Designing a small binder for a bacterial nucleotidyltransferase

The target was a bacterial nucleotidyltransferase, or possibly one domain of it. Its site was a largely helical surface, with charged and polar side chains set among a few nonpolar ones. All structures and changes in binding described here were computed; none was measured.

Target sequence: MHEKKEHLNLTALGNAISTFKDALNEYRKDELNTYVRDSVIQRFEYCYDLSKKMLIRHLKTMGESDLDTQSLADIIRLGAKKGVLLHSWDVWSIYKDNRNATSHGYNETVAIKIVSQLDGFSKELDYFLEKLHRYHDH

Starting binder, 88 residues: KKKKVRIKSPYYTEEDPFEAESAEYDEKKDIVKVKFKNGTVIVIDLSDEDEVDEPQNVEIGGYPVDIFVIEDDDEIRVFVIPPFKKKR

Predicted complex (target, then binder):
């Protein structure tokens, strides 16, 4: 591939968000379905991780430097300031805490708490993807 | 530098046929090989891409499973995500 590393390919993010939303919608039809709940949580993990990676790549394409020396909180605050995130760190810290909770195993109580935040996260993902498309579409 | 492979699989049931046993990165072929506890083996080809754009839809124990990959500088994360709908 002859393109610069900073070219943003939004296909993976778009696909991840689409299936996450489909899984969340299925979960809302029957919240006793722990299979679907586990799928939703794992898709949240993937979407969160990919969104963080894509945010950093986006900020680099916009000329931001020193991102590798900044905390996640400062990176999120910068993303919100630049208009590509719907909310700033006050909200994103909740998603980070929920993402951390999935890294070490979780019980049903934690799973229910995580999914309680995912309607809001879905809106955050939609906003983020839309803003990235506006910057990077031709 | 050698990349380590990490597996994300279902957390609260080992009876789940979708549970991955291991995943290894083969630098020569630029592939990740995922073994599941039921004996199924899946190959993920990372060549020509910085990041896998599409999930792999595979069958394990008769159920569809989505396999997602995120490649970082020093690790490859393989997400084994159980179905939310039965396919076929």
């Amino acid at each position: 591939m002859h393109e610069k590393k900073e070219h943003l390919n939004l296909t993976a993010l778009g696909n991840a968000i689409s299936t996450f939303k489909d899984a969340l919608n299925e979960y809302r039809k029957d919240e006793l379905n722990t299979y679907v709940r586990d799928s939703v949580i794992q898709r949240f993990e993937y979407c969160y991780d990919l969104s963080k990676k894509m945010l950093i790549r986006h900020l680099k394409t916009m000329g931001e430097s020193d991102l590798d020396t900044q905390s996640l909180a400062d990176i999120i605050r910068l993303g919100a300031k630049k208009g590509v995130l719907l909310h700033s760190w006050d909200v994103w810290s909740i998603y980070k805490d929920n993402r951390n909770a999935t890294s070490h195993g979780y019980n049903e109580t934690v799973a229910i708490k995580i999914v309680s935040q995912l309607d809001g996260f879905s809106k955050e993902l939609d906003y983020f993807l839309e803003k990235l498309h506006r910057y990077h579409d031709h | 530098k050698k990349k380590k492979v990490r597996i994300k699989s279902p957390y609260y049931t080992e009876e789940d046929p979708f549970e991955a046993e291991s995943a290894e990165y083969d630098e020569k072929k630029d592939i990740v090989k995922v073994k599941f506890k039921n004996g199924t083996v899946i190959v993920i080809d990372l060549s020509d891409e910085d990041e896998v754009d599409e999930p792999q839809n595979v069958e394990i124990g008769g159920y569809p499973v989505d396999i997602f990959v995120i490649e970082d500088d020093d690790e490859i994360r393989v997400f084994v995500i159980p179905p939310f709908k039965k396919k076929r």

Each step was compared with the working design, the best found up to then. Below, substituted residues belong to the binder, and their contact partners to the target.

The first step changed Asp53, whose backbone hydrogen-bonded to Asn15, to Lys, and Ile81, which lay against Gln42 and Arg43, to Phe. Predicted affinity hardly moved, and the starting design stayed. The binder shifted, the phenylalanine added Tyr46 to its partners, and the lysine made little contact. Gains and losses may have cancelled.

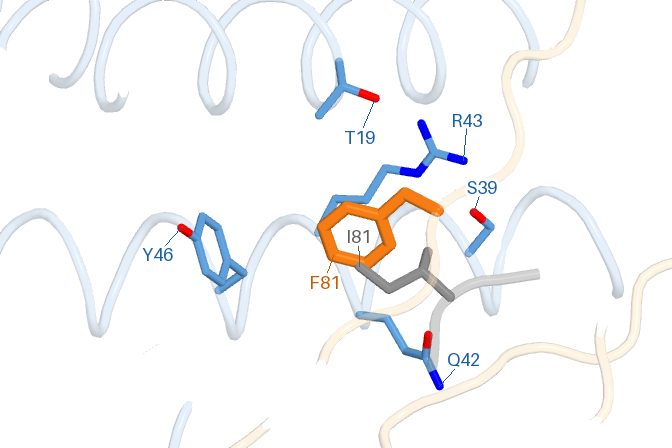
Ile81 to Phe, with the old side chain gray, the new one orange, and target residues including Gln42, Arg43 and Tyr46 blue. These views use one predicted model apiece and draw its polar contacts as dashes; some don't hold up in repeat predictions, and the text doesn't count them.

Next, Asp53 to Trp was paired with Val80 to His, at a position that only grazed Gln42. This variant was predicted to bind worse and was dropped. The tryptophan packed against the target's Leu50 and Lys53, while the histidine found no steady partner. These contacts do not explain the decline.

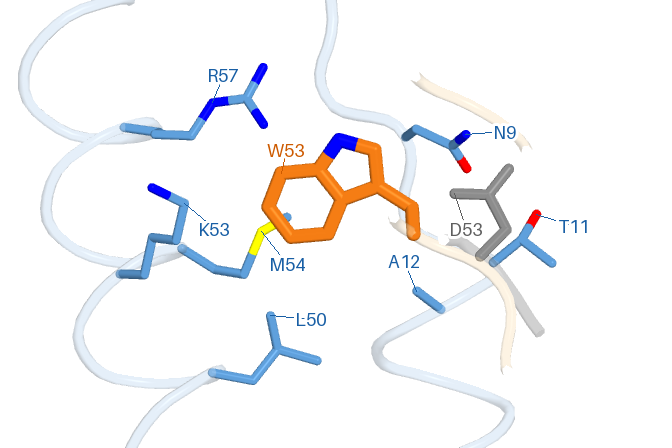
Asp53 to Trp, with the target's Leu50, Lys53 and Arg57.

Ile70 rested on Tyr46, Asp49 and Leu50, and Lys85 had no lasting contact. With Ile70 to Trp and Lys85 to Asn, computed binding went down, so neither was kept. The tryptophan met Asp49 and Lys53 but not Tyr46 or Leu50. The binder moved, suggesting that the double ring was too bulky.

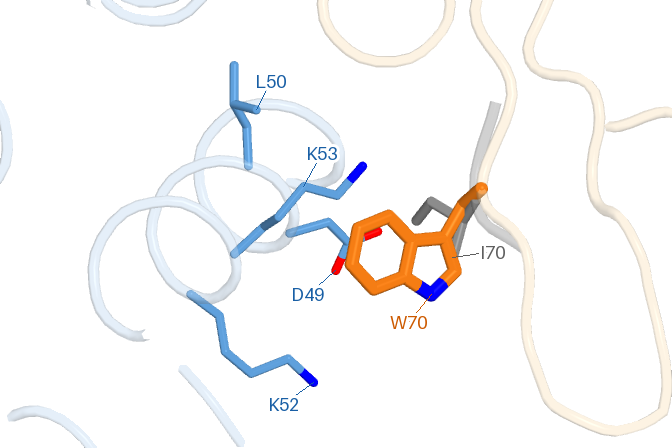
Ile70 to Trp near the target's Asp49, Leu50 and Lys53, with the old binder superimposed on the new pose.

The fourth step combined Asp16 to Glu, away from the interface, with Phe68 to Gln, at a contact with Tyr46. The result, expected to be a weaker binder, was set aside. Glutamine still reached Tyr46, but a polar amide probably covered that ring less well.

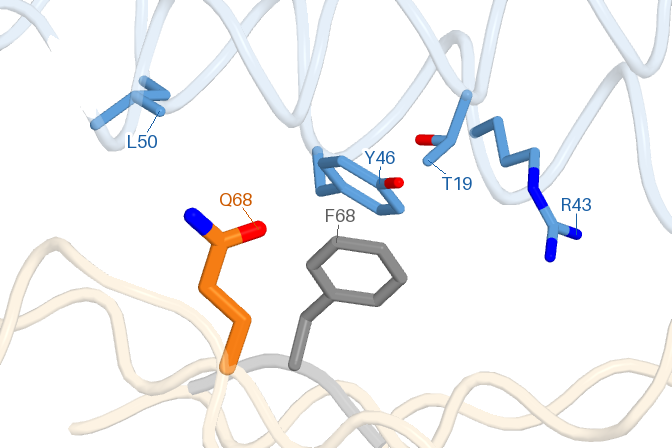
Phe68 to Gln, with the target's Thr19, Arg43, Tyr46 and Leu50.

Phe68 to Ile was then tried with Ile81 to Leu, altering the partners of Tyr46 and of Gln42 and Arg43. Predicted affinity decreased sharply, and the pair was rejected. The model could not place the binder reliably, leaving no contacts to interpret.

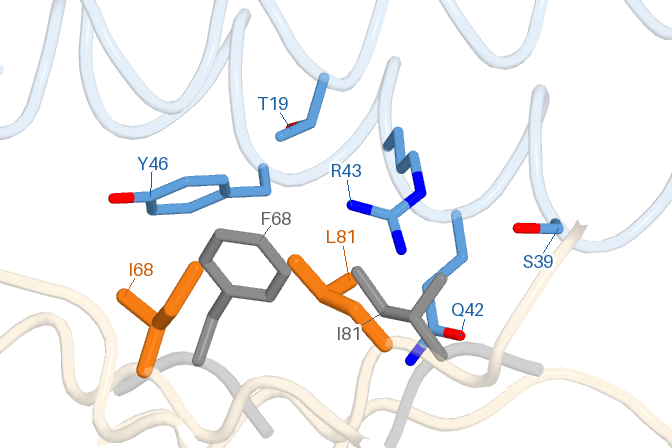
Ile81 to Leu and Phe68 to Ile, with the target's Gln42, Arg43 and Tyr46.

The sixth step made Val52 to Ala, Asp53 to Met and Ile70 to Phe. Val52 had brushed Ala12 and Tyr46, Asp53 had bonded to Asn15, and Ile70 had covered Tyr46, Asp49 and Leu50. The variant was predicted to bind better and became the working design. The alanine lost contact, but methionine and phenylalanine both packed on Leu50 and Lys53, with the ring also touching Asp49. Burying the leucine and the lysine's hydrocarbon stem plausibly helped, though no one substitution could be credited.

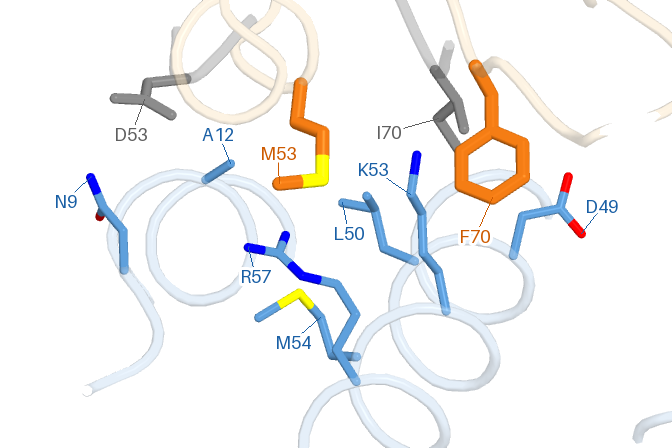
Ile70 to Phe and Asp53 to Met, with the target's Asp49, Leu50 and Lys53.

Lys8 now formed a salt bridge with Glu45 and hydrogen bonds with Gln42 and Thr102. Lys8 to Thr was tested with Met53 to Trp, over Leu50 and Lys53. Computed binding went down steeply, and both were discarded. Tryptophan retained the methionine's partners, but the short, uncharged threonine held none of the lysine's, a likely cost.

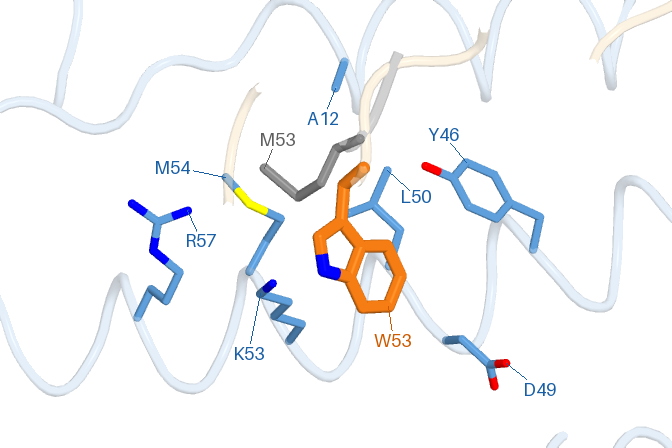
Met53 to Trp, with the target's Tyr46, Leu50 and Lys53.

Tyr11 to Arg replaced a ring touching Asp38, Tyr106 and Asn107, while Pro83 to Gln replaced a glancing neighbor of Tyr35 and Ser39. The variant was predicted to bind about as well, leaving the working design unchanged. Both new residues made only faint contact, so the tyrosine's packing seemed dispensable.

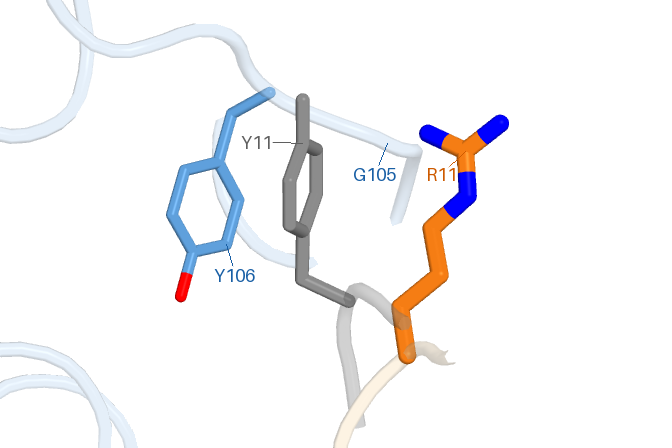
Tyr11 to Arg near the target's Gly105 and Tyr106, with the old binder superimposed on the new pose.

The ninth step made Glu54 to Ser and Phe84 to Asp. The glutamate had engaged Thr11, Ala12 and Asn15, and the ring had lain among Asp22, Ala23, Glu26, Val36 and Arg43. This was expected to be a much weaker binder and was abandoned. Both smaller residues scarcely reached the target. The aspartate probably left nonpolar surface uncovered while bringing negative charge near Asp22 and Glu26.

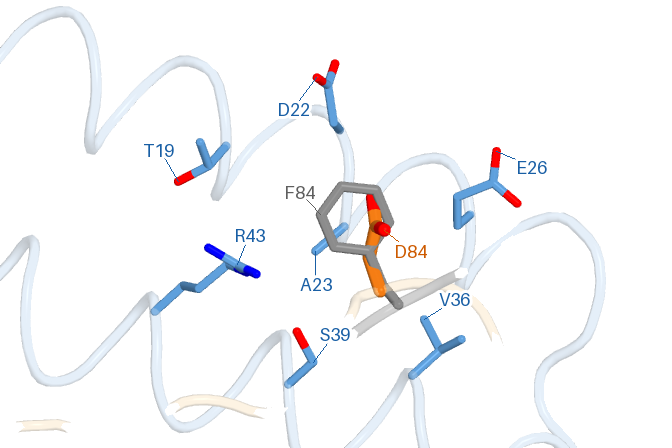
Phe84 to Asp, with the target's Asp22, Ala23, Glu26, Val36 and Arg43.

Met53 to Gln, Phe70 to Tyr and Ile81 to Asp came next, changing the cover over Leu50 and Lys53 and over Gln42 and Arg43. Predicted affinity decreased, and none was retained. The binder shifted: glutamine hydrogen-bonded to Arg57, tyrosine to Gln42 and Glu45, and aspartate formed a salt bridge with Arg43. These polar links apparently did not repay the lost packing.

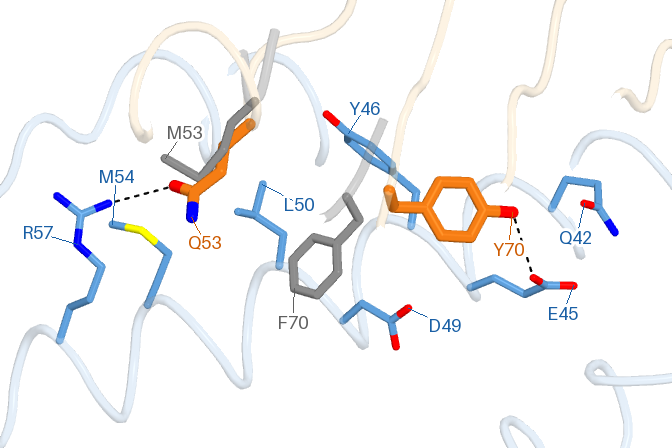
Met53 to Gln and Phe70 to Tyr, with the target's Gln42, Glu45, Tyr46, Leu50 and Arg57.

Glu71 to Asp and Pro82 to Met altered residues with backbone hydrogen bonds to Lys53 and Ser39, respectively. Computed binding stayed level, and the pair was not adopted. Both bonds survived, as main-chain bonds often can, and the methionine's added contact with Tyr35 brought no net gain.

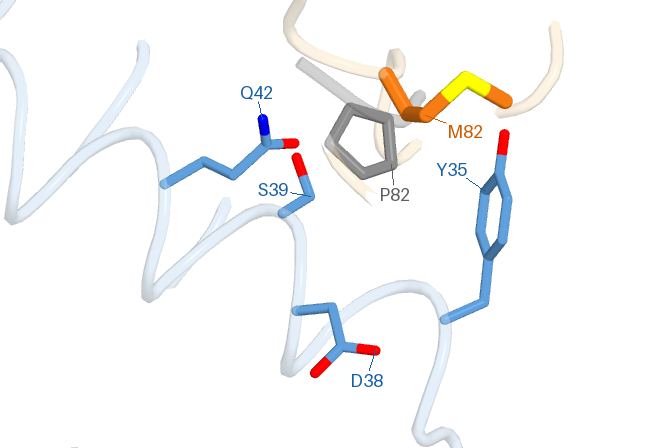
Pro82 to Met, with the target's Tyr35, Asp38, Ser39 and Gln42.

The twelfth step joined Asp16 to Pro, outside the interface, with Ile81 to Leu, against Gln42 and Arg43. The variant was predicted to bind better, and both were carried forward. Leucine kept the same partners, and the binder's Pro10 settled on Tyr35 and Ser39. The new proline touched nothing but may have stiffened its loop. In hindsight, Phe68 to Ile was the likelier trouble in the fifth step.

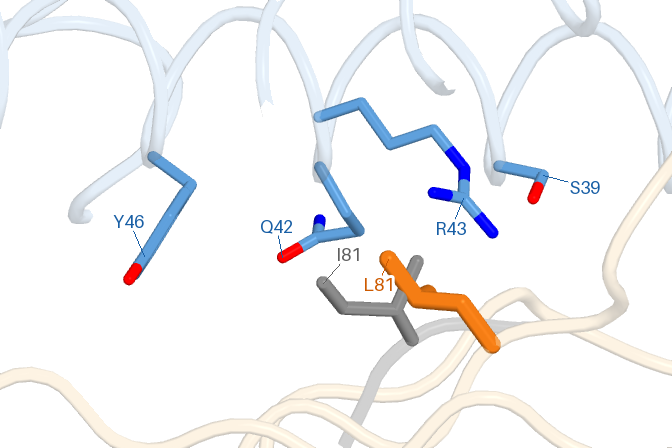
Ile81 to Leu, with the target's Ser39, Gln42, Arg43 and Tyr46.

Tyr11, by now only skimming Tyr35 and Asp38, went to Phe, and Arg77, which bridged Glu45 and Asp49, went to Lys. Predicted affinity decreased greatly, so the working design stood. The lysine held only Asp49, and the binder's Lys8 also lost Glu45. Arginine's broad charged group was probably better able to span both acids.

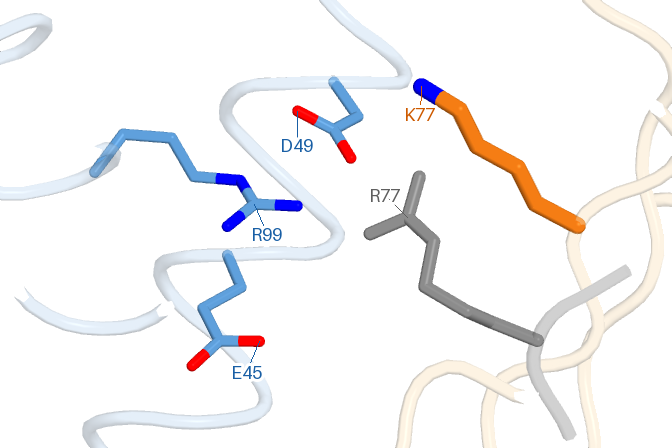
Arg77 to Lys, with the target's Glu45, Asp49 and Arg99.

Val69 to Ile, at the edge of Tyr46, accompanied Phe70 to Tyr, on Tyr46, Asp49, Leu50 and Lys53. The pair was predicted to bind far worse and was dropped. Isoleucine remained marginal, while tyrosine lost Leu50, perhaps because its hydroxyl was hard to bury there.

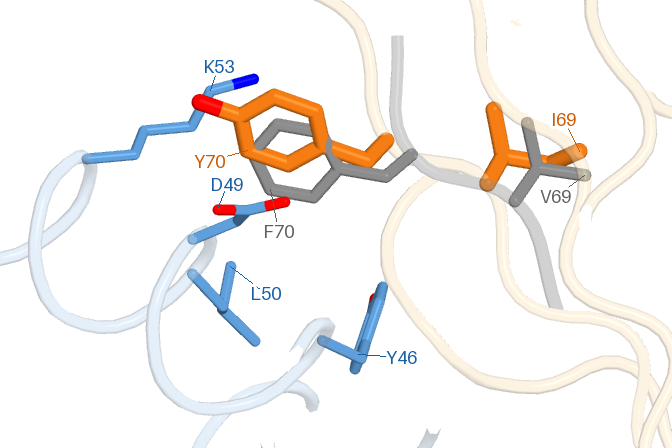
Phe70 to Tyr and Val69 to Ile, with the target's Tyr46, Asp49, Leu50 and Lys53.

The fifteenth step paired Phe70 to Tyr with Tyr12 to Pro, removing a ring that packed on and hydrogen-bonded to Tyr35. Computed binding again went far down, and neither was kept. Proline made no steady contact, and the new tyrosine once more missed Leu50, a recurring loss that implicated the hydroxyl.

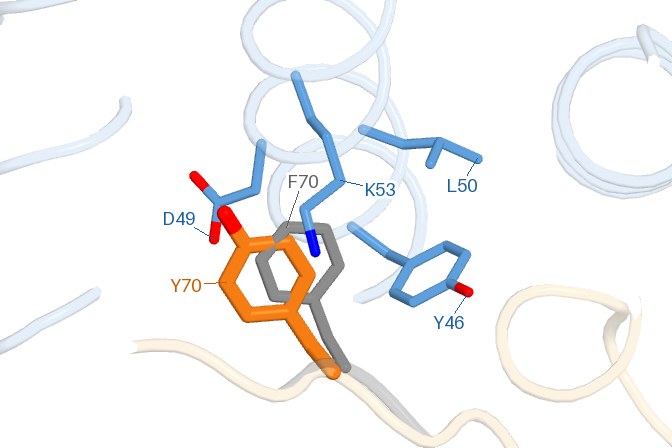
Phe70 to Tyr, with the target's Tyr46, Asp49, Leu50 and Lys53.

Asp66 to Leu gave up a salt bridge with Arg43, and Phe68 to Met replaced the ring on Tyr46. Expected to be a stronger binder, this variant became the working design. Leucine packed on Thr19, methionine stayed on Tyr46, and the binder's Val69 gained a backbone hydrogen bond to that tyrosine. A closer nonpolar fit may have outweighed the salt bridge.

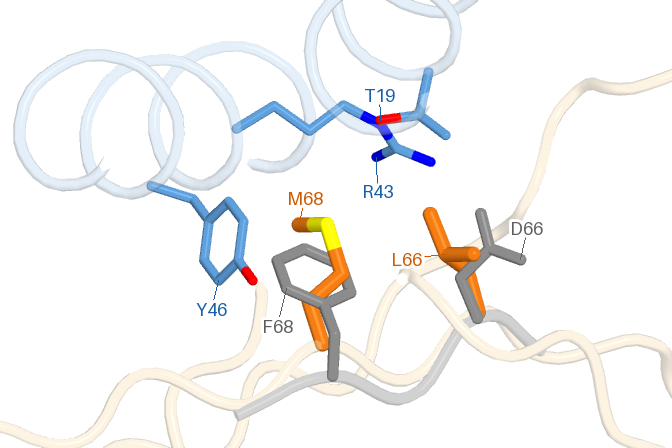
Phe68 to Met and Asp66 to Leu, with the target's Thr19, Arg43 and Tyr46.

Glu54 to Thr, Asp72 to Gly and Phe79 to Tyr followed. Glu54 had touched Thr11 and Ala12, Asp72 had sat near the like-charged Asp49, and Phe79 had covered Gln42, Glu45 and Tyr46. Predicted affinity was essentially unchanged, and the working design remained. Threonine kept only Ala12, glycine removed the charge, and tyrosine added a hydrogen bond to Glu45, which may merely have replaced one to water.

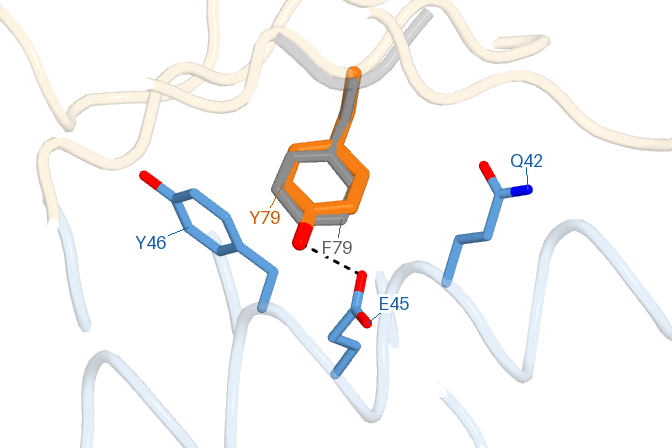
Phe79 to Tyr, with the target's Gln42, Glu45 and Tyr46.

Phe79 to Tyr was also tried with Tyr12 to Pro, at the contact with Tyr35. Computed binding held steady, and the pair was not taken up. The hydrogen bond to Glu45 reappeared, while proline hardly reached Tyr35. Tolerance of this proline pointed further toward Phe70 to Tyr as the cause of the fifteenth step's decline.

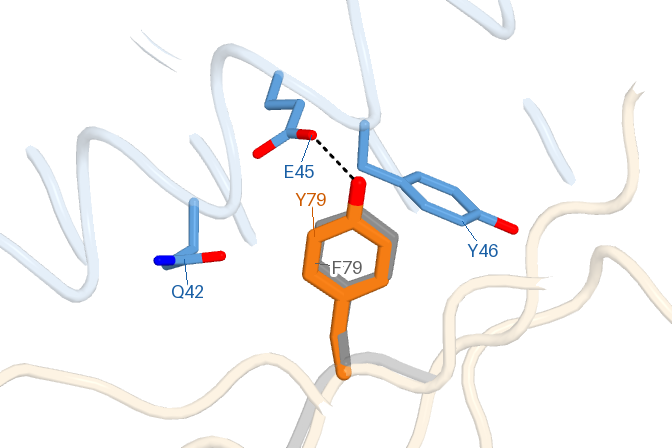
Phe79 to Tyr beside the target's Gln42, Glu45 and Tyr46.

The best design came from the sixteenth step and was predicted to bind far better than the starting one. It carried Asp16 to Pro, Val52 to Ala, Asp53 to Met, Asp66 to Leu, Phe68 to Met, Ile70 to Phe and Ile81 to Leu.

Final sequence: KKKKVRIKSPYYTEEPPFEAESAEYDEKKDIVKVKFKNGTVIVIDLSDEDEAMEPQNVEIGGYPVLIMVFEDDDEIRVFVLPPFKKKR

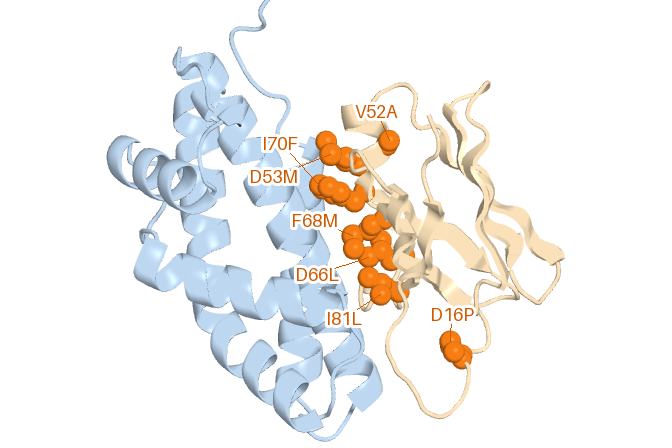
The final complex, with the target pale blue, the binder pale orange, and side chains that differ from the start as orange spheres.

Although no substitution was tested alone, the predictions favored a nonpolar core on the binder: Met53 and Phe70 over the target's Leu50 and Lys53, Leu66 on Thr19, Met68 on Tyr46, Leu81 against Gln42 and Arg43, and Phe84 beside Ala23 and Val36. Binder position 79 accepted Phe or Tyr. The target's Glu45 and Asp49 suited long, positive side chains, supplied by the binder's Lys8 and Arg77. The predictions argued against Thr at binder position 8, Lys at 77, Trp at 53, Trp or Tyr at 70, Gln or Ile at 68, and Asp at 84, and against trading close packing for extra polar bonds.